Scientist: Let's start with the surface the binder covers. The target is NAD(P)H-quinone oxidoreductase subunit J, chloroplastic, from Synergistales, and the binder is a 67-residue miniprotein. Here are the sequences.
Target: MSFPMNSVDNVTVAKSPAEVTDRIRSVFGDEVVLEVRERKAGKDDAVGHHDVWAKIEKARFLDLVDTLAEFDFPQFHVISGNDDGDVVTLYYHFSLFQVAGRGKRLGVTVSVAVDKNDLVMPSIFSRIPGVEYSERETREMFGVDFDGLPNKALVFLPEEWDESIKPWRRDETGPSAKDVRELS
Starting design: GKFDFFYAKEDKYFFNIIIYEDDDADDDNRYEALLFNKHGQLLSRQYAKSLEEAKEKVKEAIEERIQ

Computed backbone of the complex, before any changes:
Amino acid sequence: MSFPMNSVDNVTVAKSPAEVTDRIRSVFGDEVVLEVRERKAGKDDAVGHHDVWAKIEKARFLDLVDTLAEFDFPQFHVISGNDDGDVVTLYYHFSLFQVAGRGKRLGVTVSVAVDKNDLVMPSIFSRIPGVEYSERETREMFGVDFDGLPNKALVFLPEEWDESIKPWRRDETGPSAKDVRELS
Amino acid sequence: GKFDFFYAKEDKYFFNIIIYEDDDADDDNRYEALLFNKHGQLLSRQYAKSLEEAKEKVKEAIEERIQ
Repeated sequence: MSFPMNSVDNVTVAKSPAEVTDRIRSVFGDEVVLEVRERKAGKDDAVGHHDVWAKIEKARFLDLVDTLAEFDFPQFHVISGNDDGDVVTLYYHFSLFQVAGRGKRLGVTVSVAVDKNDLVMPSIFSRIPGVEYSERETREMFGVDFDGLPNKALVFLPEEWDESIKPWRRDETGPSAKDVRELS
Repeated sequence: GKFDFFYAKEDKYFFNIIIYEDDDADDDNRYEALLFNKHGQLLSRQYAKSLEEAKEKVKEAIEERIQ
């Protein structure tokens, strides 16, 4: 398993979606749930239209990120999330093959369910420093901590915000459902 | 300060809104309105002198995004 810390050059020759998923499946077996989704676009030239969705347990998340780096240095876009009751589900949005030519880019979304009894993810800052703001935003809004993230300052919320309140949570650490009103 | 939480659902879009009343701000900027999409990305940060004005500015920002 390669660690991409010193591998910053993007590859100029892409792998197919099948090559990527076959490798991921060979490494993780039943520990990963994979789906290839095809994006239907109104206007599309030679832009890549495939996204790989990979669901993995927290304990194997760093291994999966390292496996993605076998193909190309992943371009990180954003972390999105949802409070799904017993867990906060996080979605890490990456791309591979961004300099391999038009139509070669492959979207990769990695999802992880983070148990509310242990709201900690390993930070990937040391691997991909561009994640910093997304990890800070996720921590701020959902209450997921990131072990190894050096800067944990608030990004969106005012400096005086009560950090015990996590705006996107749907439990007692977030706003009450009765207090979240439809904008009228 | 006081925080109010809102949501808006328009067609296929979903938005989260936080409006903060800053007791220490001047009268024209007493309310700060934050608009987020369903992915948690900040779309707009606006200031208002009242809760109703803040809501109106958020509605305008939403309308721009559903175009």

Colleague: The surface centres on a target strand, Val180 to Glu182, that pairs with the binder's first strand. Around it lie loops rich in proline and tryptophan: Phe156, Pro158, Trp161, Pro167, Trp168 and Pro175. Leu183 sits at one side, under the binder's helix, and a second strand, Val78 to Asn82, faces a binder loop. It is mostly apolar, with charges at Glu160 and Arg181. The structures and effects we discuss are computed by a prediction model, not measured, and real binding may differ.

Scientist: Take tyrosine 7 to isoleucine with isoleucine 18 to tryptophan, on the starting design. Is predicted binding stronger or weaker?

Colleague: Weaker, by prediction, so the starting design stays the best design so far. Its Tyr7, on strand 1, makes backbone hydrogen bonds with the target's Arg181 and Leu183, and its side chain lies over Arg181 and Glu182. Ile18, on strand 2, rests against Pro167 and Trp168. The model gives no reliable placement for either new side chain, so the contacts don't explain the drop or say which mutation matters.

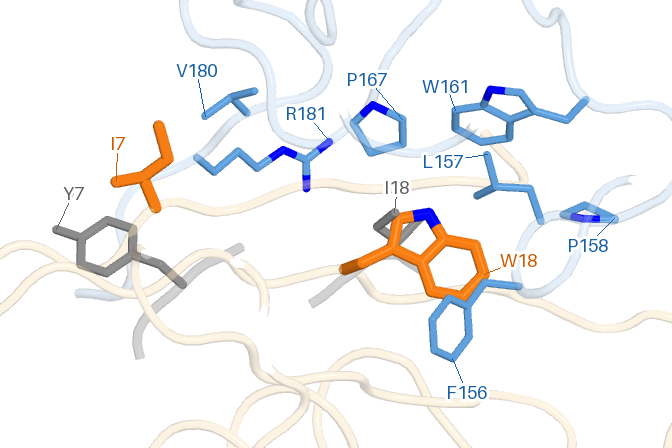
Tyrosine 7 to isoleucine and isoleucine 18 to tryptophan, near the target's Phe156, Leu157, Pro158, Trp161, Pro167, Val180 and Arg181, with old side chains gray, new ones orange and target residues blue. Each close-up shows one of several predicted models, with close polar atoms joined by dashes; the description keeps to bonds found in a majority of the models.

Scientist: How would binding shift if the binder took on tyrosine 20 to phenylalanine?

Colleague: It would probably strengthen, and this candidate becomes the best design so far. Tyr20, on strand 2, touches the target's Pro158 and Glu160 and hydrogen-bonds to Glu160. Phe20 gives up that bond but keeps its ring against Pro158. My inference is that the apolar ring suits this spot better than a hydroxyl that needs a polar partner.

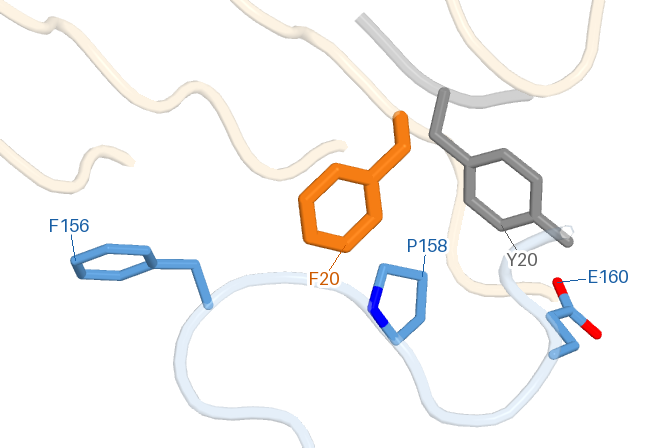
Tyrosine 20 to phenylalanine, near the target's Phe156, Pro158 and Glu160.

Scientist: Moving to the helix, is there any binding penalty from isoleucine 62 to arginine?

Colleague: Yes, a large predicted penalty, so the best design so far is unchanged. Ile62 makes only slight contact with the target's Leu183, and Arg62 has no dependable placement. A likely reason is that a charged side chain is a poor neighbour for leucine, though so light a contact doesn't account for so large a loss.

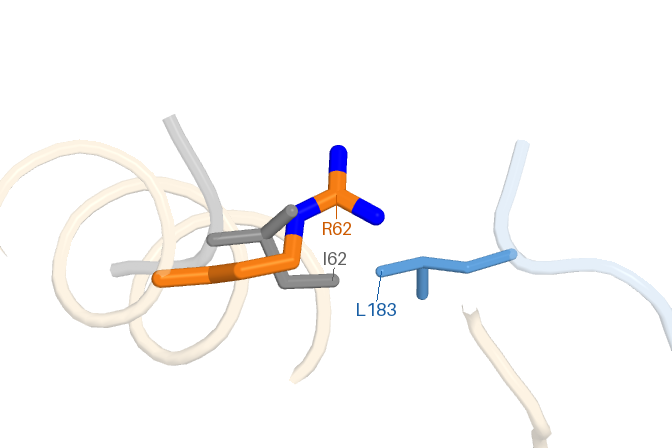
Isoleucine 62 to arginine, near the target's Leu183.

Scientist: Now three mutations together: phenylalanine 5 to leucine, arginine 45 to alanine and lysine 59 to glutamine. Stronger or weaker?

Colleague: Weaker, the model predicts, and the candidate is dropped. Phe5, in the middle of strand 1, sits among the target's Trp161, Pro167, Pro175 and Val180, while its backbone hydrogen-bonds with Arg181. Arg45, on strand 4, only grazes Val155 and Phe156. Lys59, on the helix, lies along Leu183 and Ser184, and its side chain hydrogen-bonds to the backbone of Ser184. None of the replacements is placed clearly. Losing the aromatic ring at position 5 may contribute, but the three can't be separated.

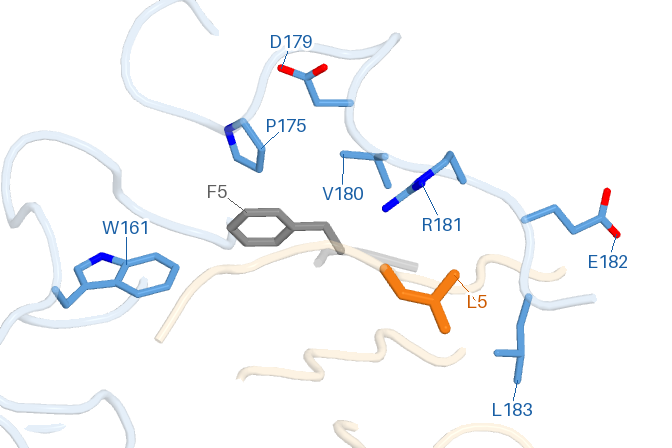
Phenylalanine 5 to leucine, with the variant laid onto the earlier design's pose, near the target's Trp161, Pro175, Asp179, Val180, Arg181, Glu182 and Leu183.

Scientist: How would binding shift with phenylalanine 3 to valine and phenylalanine 5 to lysine?

Colleague: It would likely weaken a great deal, so nothing is carried forward. In the best design so far, Phe3 leans on the target's Trp161, near the start of strand 1, and Phe5 fills the apolar site formed by Trp161, Pro167, Pro175 and Val180. The new contacts are too uncertain to read. Lysine's charge looks ill suited to that apolar site, but the valine changes at the same time, so the blame stays shared.

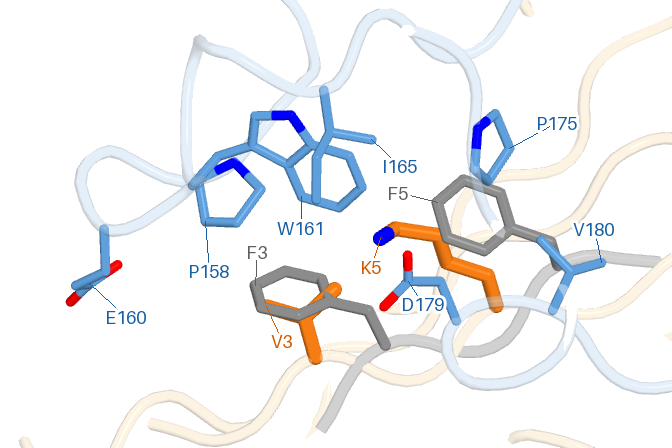
Phenylalanine 3 to valine and phenylalanine 5 to lysine, near the target's Pro158, Glu160, Trp161, Ile165, Pro175, Asp179 and Val180.

Scientist: Any binding penalty from phenylalanine 3 to proline alone?

Colleague: None, and no bonus either, by prediction; the best design so far keeps its place. Pro3 still rests against the target's Trp161, as Phe3 does. Elsewhere, the binder's Asp24 comes near Glu160, a pairing of like charges. The kept apolar contact with Trp161 probably explains why so little changes.

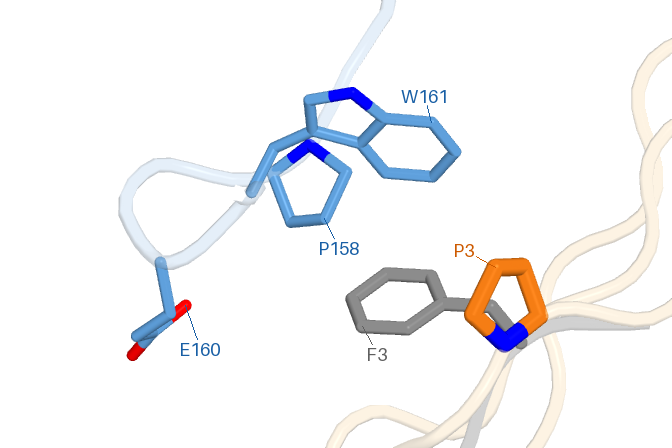
Phenylalanine 3 to proline, near the target's Pro158, Glu160 and Trp161.

Scientist: In the loop before strand 4, consider glutamine 41 to valine with leucine 42 to phenylalanine. Stronger or weaker?

Colleague: Much stronger, as predicted, and this pair becomes the best design so far. Gln41 just reaches the target's Val78, whereas Val41 settles against Val78 and Ser80. Position 42 stays against Phe156, now with an aromatic ring of its own. The binder's Ala8 also gains contact with Leu183. More apolar surface facing Val78 and Phe156 is the plausible reason, though the pair doesn't show how the gain divides.

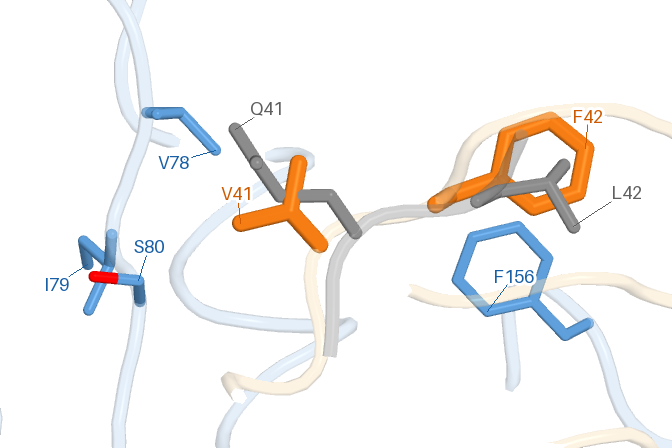
Glutamine 41 to valine and leucine 42 to phenylalanine, near the target's Val78, Ile79, Ser80 and Phe156.

Scientist: On that new background, how would binding shift with asparagine 16 to glycine and lysine 38 to arginine?

Colleague: It would likely weaken, so both are left out. Asn16, on strand 2, lies against the target's Trp168, and Gly16 scarcely meets it. Lys38, in the loop, has a faint contact with Gly81 and Asn82 that Arg38 doesn't hold. Ile18 gains Met141 and Leu157, evidently without making up the difference. Glycine has no side chain to cover Trp168, which may be part of the cause.

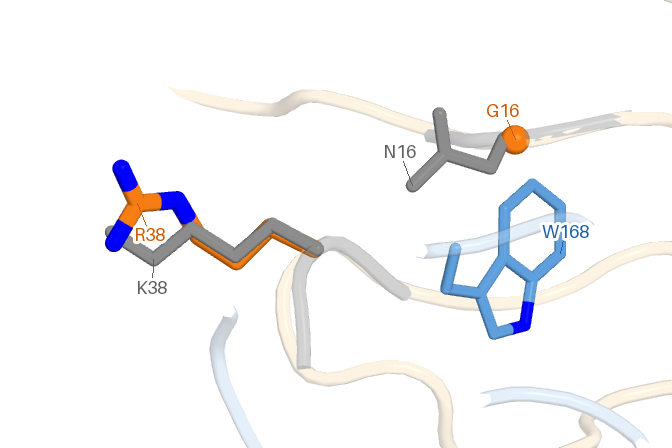
Asparagine 16 to glycine and lysine 38 to arginine, near the target's Trp168.

Scientist: Any binding penalty from phenylalanine 3 to arginine?

Colleague: Yes, a predicted penalty, and the best design so far stands. Phe3 now touches both Pro158 and Trp161 on the target. Arg3 keeps Pro158 and forms a salt bridge with Glu160, but loses Trp161. Ile18 picks up Met141. This is a single mutation, so the inference is cleaner: the new salt bridge doesn't repay the lost contact with Trp161.

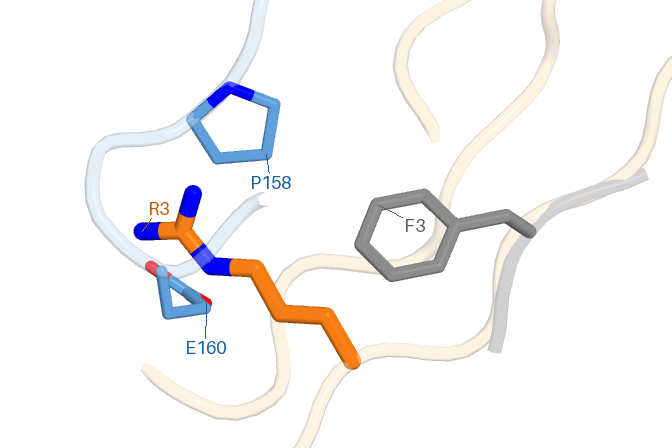
Phenylalanine 3 to arginine, with the old binder laid onto the new pose, near the target's Pro158 and Glu160.

Scientist: What about phenylalanine 3 to methionine plus asparagine 16 to aspartate? Stronger or weaker?

Colleague: Much weaker, on the model's account, and not kept. Phe3 covers the target's Pro158 and Trp161, and Asn16 covers Trp168. Neither replacement has a trustworthy position. Aspartate puts a negative charge where a neutral side chain met an aromatic ring, which may hurt, but the methionine can't be ruled out.

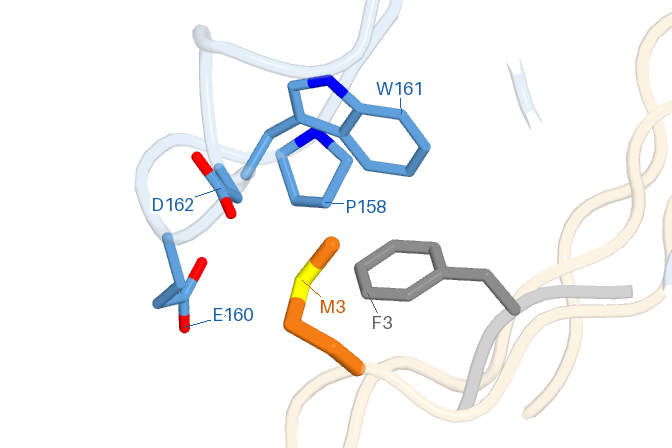
Phenylalanine 3 to methionine, with the variant laid onto the earlier design's pose, near the target's Pro158, Glu160, Trp161 and Asp162.

Scientist: How would binding shift with isoleucine 18 to proline?

Colleague: It would probably not shift, so the best design so far remains. Pro18 holds on to the target's Trp168 but lets go of Pro167. Phe20 gains Leu157 and Trp161, while Val58 on the helix loses Leu183. Those gains and losses may roughly cancel.

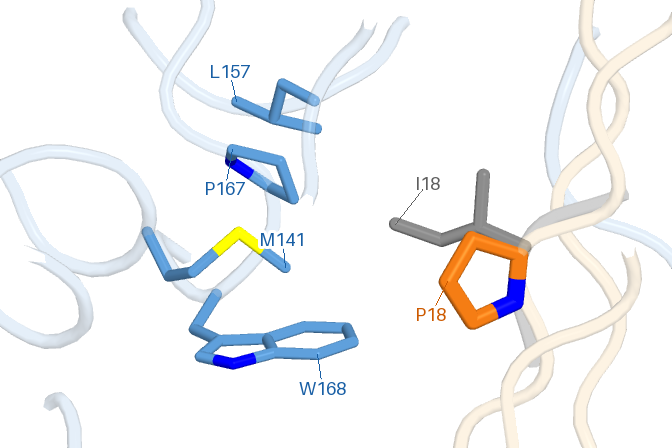
Isoleucine 18 to proline, near the target's Met141, Leu157, Pro167 and Trp168.

Scientist: Any binding penalty from phenylalanine 6 to methionine with phenylalanine 36 to lysine?

Colleague: Yes, a large one is predicted, and the candidate goes no further. Phe6, on strand 1, lies against the target's Arg181 and Leu183. Phe36, on strand 3, sits among Met141, Phe156 and Trp168. The new side chains aren't placed with confidence. A lysine charge among those three apolar residues is a reasonable suspect, but the pair leaves it unproven.

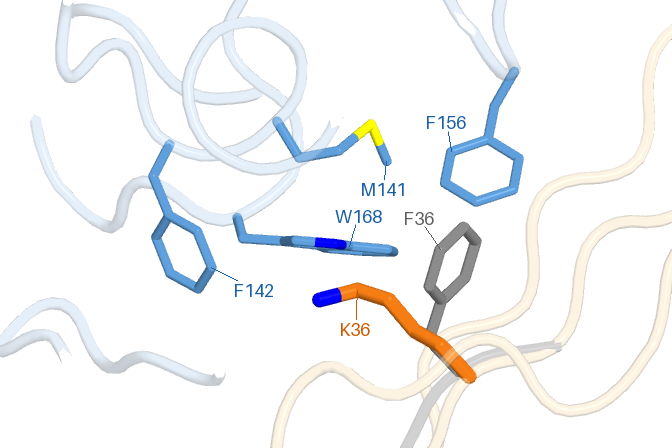
Phenylalanine 36 to lysine, with the variant laid onto the earlier design's pose, near the target's Met141, Phe142, Phe156 and Trp168.

Scientist: Then phenylalanine 5 to methionine, leucine 34 to alanine and phenylalanine 36 to methionine, all at once. Stronger or weaker?

Colleague: Much weaker, according to the prediction, so none is adopted. Phe5 and Phe36 hold the apolar sites already described, and Leu34, on strand 3, touches the target's Phe156. No new contact can be read reliably. Together the mutations remove two aromatic rings and shorten a third side chain, a likely loss of apolar contact that can't be pinned on one position.

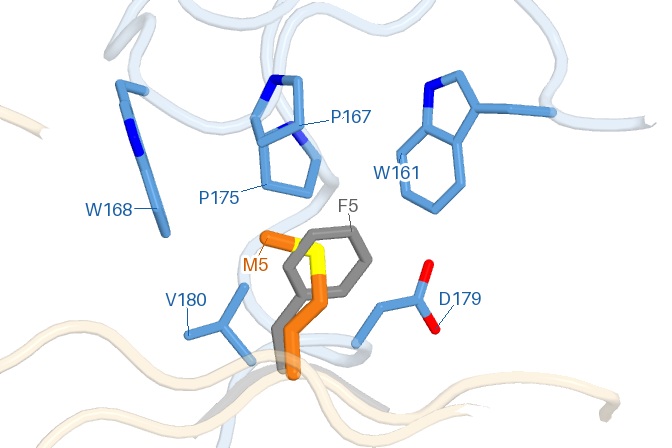
Phenylalanine 5 to methionine, near the target's Trp161, Pro167, Trp168, Pro175, Asp179 and Val180.

Scientist: How would binding shift with tyrosine 7 to isoleucine and histidine 39 to tyrosine?

Colleague: It would probably not shift, and the best design so far stays put. Ile7 keeps the backbone hydrogen bonds with the target's Arg181 and Leu183 and still touches Glu182, though not the side of Arg181. Tyr39, in the loop, keeps its backbone hydrogen bond with Gly81 and adds contact with Asn82. The retained backbone pairing probably explains the steady result.

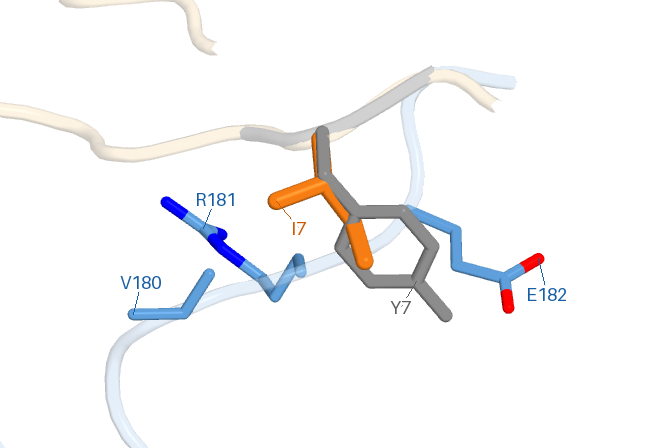
Tyrosine 7 to isoleucine, near the target's Val180, Arg181 and Glu182.

Scientist: Any binding penalty from isoleucine 62 to lysine?

Colleague: Yes, a large predicted penalty, so Ile62 stays. The slight touch on the target's Leu183 disappears, and Lys62 finds no lasting contact. As with arginine here, a charge seems unwelcome, though the contacts alone don't explain the size of the effect.

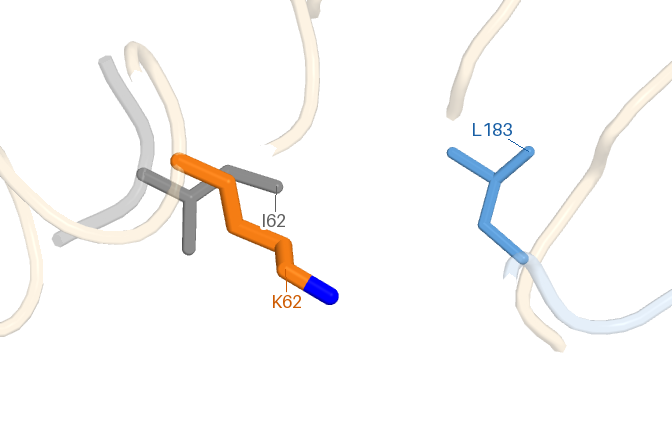
Isoleucine 62 to lysine, near the target's Leu183.

Scientist: Tyrosine 7 to glutamine with phenylalanine 20 to valine: stronger or weaker?

Colleague: Weaker, by prediction, and it's set aside. Gln7 keeps both backbone hydrogen bonds, but its side chain meets the target's Val180 instead of Arg181 and Glu182. Val20 still touches Pro158, and Ile18 gains Met141. Valine offers less surface than phenylalanine, which may matter, but these contacts don't settle the cause.

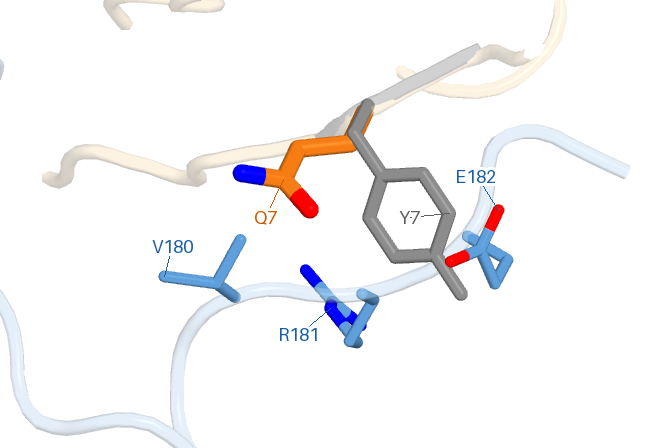
Tyrosine 7 to glutamine, near the target's Val180, Arg181 and Glu182.

Scientist: How would binding shift with phenylalanine 5 to glutamine, arginine 30 to lysine and histidine 39 to asparagine?

Colleague: It would likely weaken by a wide margin, so the best design so far holds. Phe5 has its apolar site and backbone bond, His39 has its backbone hydrogen bond with the target's Gly81, and Arg30 has no steady target contact. The replacements can't be placed reliably. A polar glutamine seems a poor match for the site around Trp161, but again it doesn't act alone.

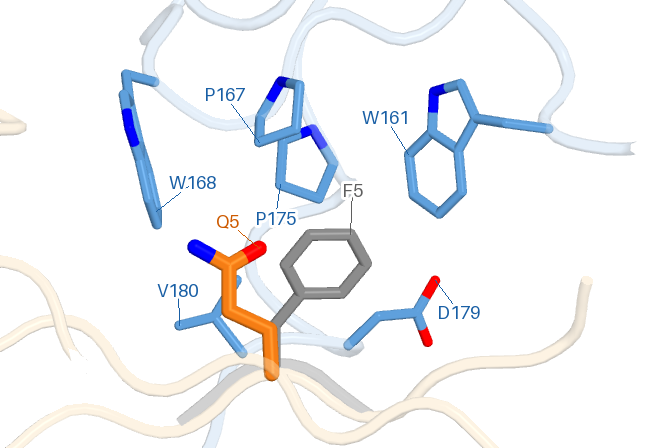
Phenylalanine 5 to glutamine, with the variant laid onto the earlier design's pose, near the target's Trp161, Pro167, Trp168, Pro175, Asp179 and Val180.

Scientist: Any binding penalty from phenylalanine 3 to threonine, aspartate 4 to glutamate and asparagine 29 to lysine?

Colleague: None; it's a predicted bonus, and this candidate becomes the best design so far. Thr3 keeps the target's Trp161 but gives up Pro158. Glu4 preserves the salt bridge with Arg181, its negative charge unchanged. Position 29 has no steady target contact before or after. Ile18 gains Leu157. The key contacts survive, but nothing here shows which mutation brings the improvement.

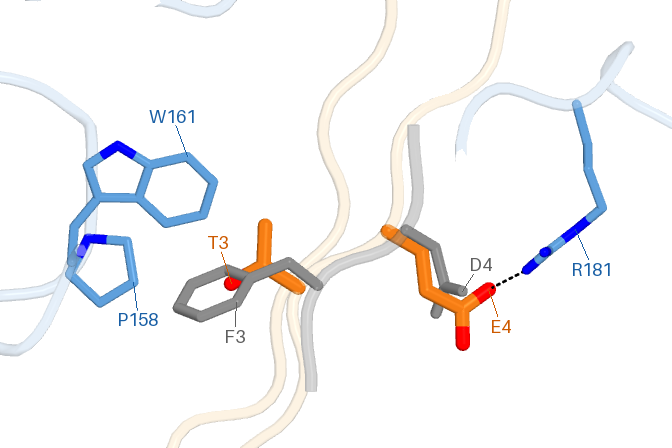
Phenylalanine 3 to threonine and aspartate 4 to glutamate, near the target's Pro158, Trp161 and Arg181.

Scientist: So where does the design end up?

Colleague: That candidate is the overall best, and its predicted binding is far stronger than the starting design's. It carries Phe20, Val41, Phe42, Thr3, Glu4 and Lys29.
Final design: GKTEFFYAKEDKYFFNIIIFEDDDADDDKRYEALLFNKHGVFLSRQYAKSLEEAKEKVKEAIEERIQ

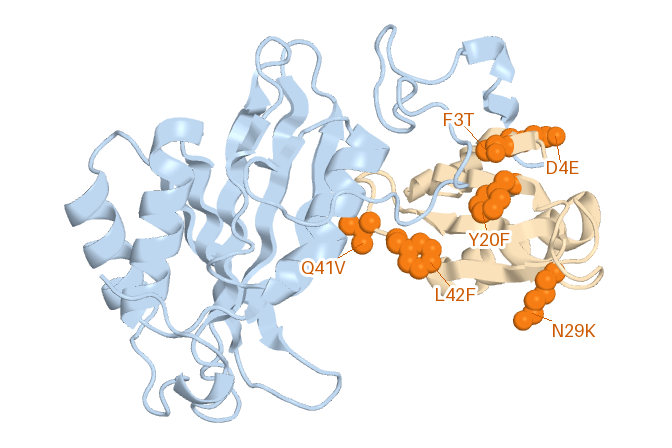
The whole final complex, with the target pale blue, the binder pale orange, and the side chains that differ from the starting design as orange spheres.

Scientist: What does this target want from a binder?

Colleague: The predictions favor apolar side chains over its proline and tryptophan loops. Phenylalanine looks best at positions 5 and 36: every replacement tried there sits in a weaker candidate, though always alongside other mutations. Position 20 prefers phenylalanine to tyrosine, a result from a single mutation. Valine 41 and phenylalanine 42 are favored as a pair.

On strand 1, position 3 is flexible if it keeps touching the target's Trp161: proline is neutral, threonine appears in the best design, and arginine, which loses that contact, is worse. An acid at position 4 can pair with Arg181. Position 7 seems to matter mainly for its backbone hydrogen bonds, since isoleucine is tolerated there in one pair but sits in a weaker candidate in another.

On strand 2, asparagine 16 is the safer choice beside Trp168, with glycine and aspartate appearing only in weaker combinations. Position 18 accepts proline.

Scientist: And what should a designer avoid?

Colleague: Above all, a positive charge at position 62. Arginine and lysine, each tested alone, are both predicted to cost a lot. Charged or polar side chains at position 5, and lysine at 36, also look risky, with less certainty. And a new salt bridge, like the one from Arg3 to Glu160, is not expected to make up for lost apolar contact.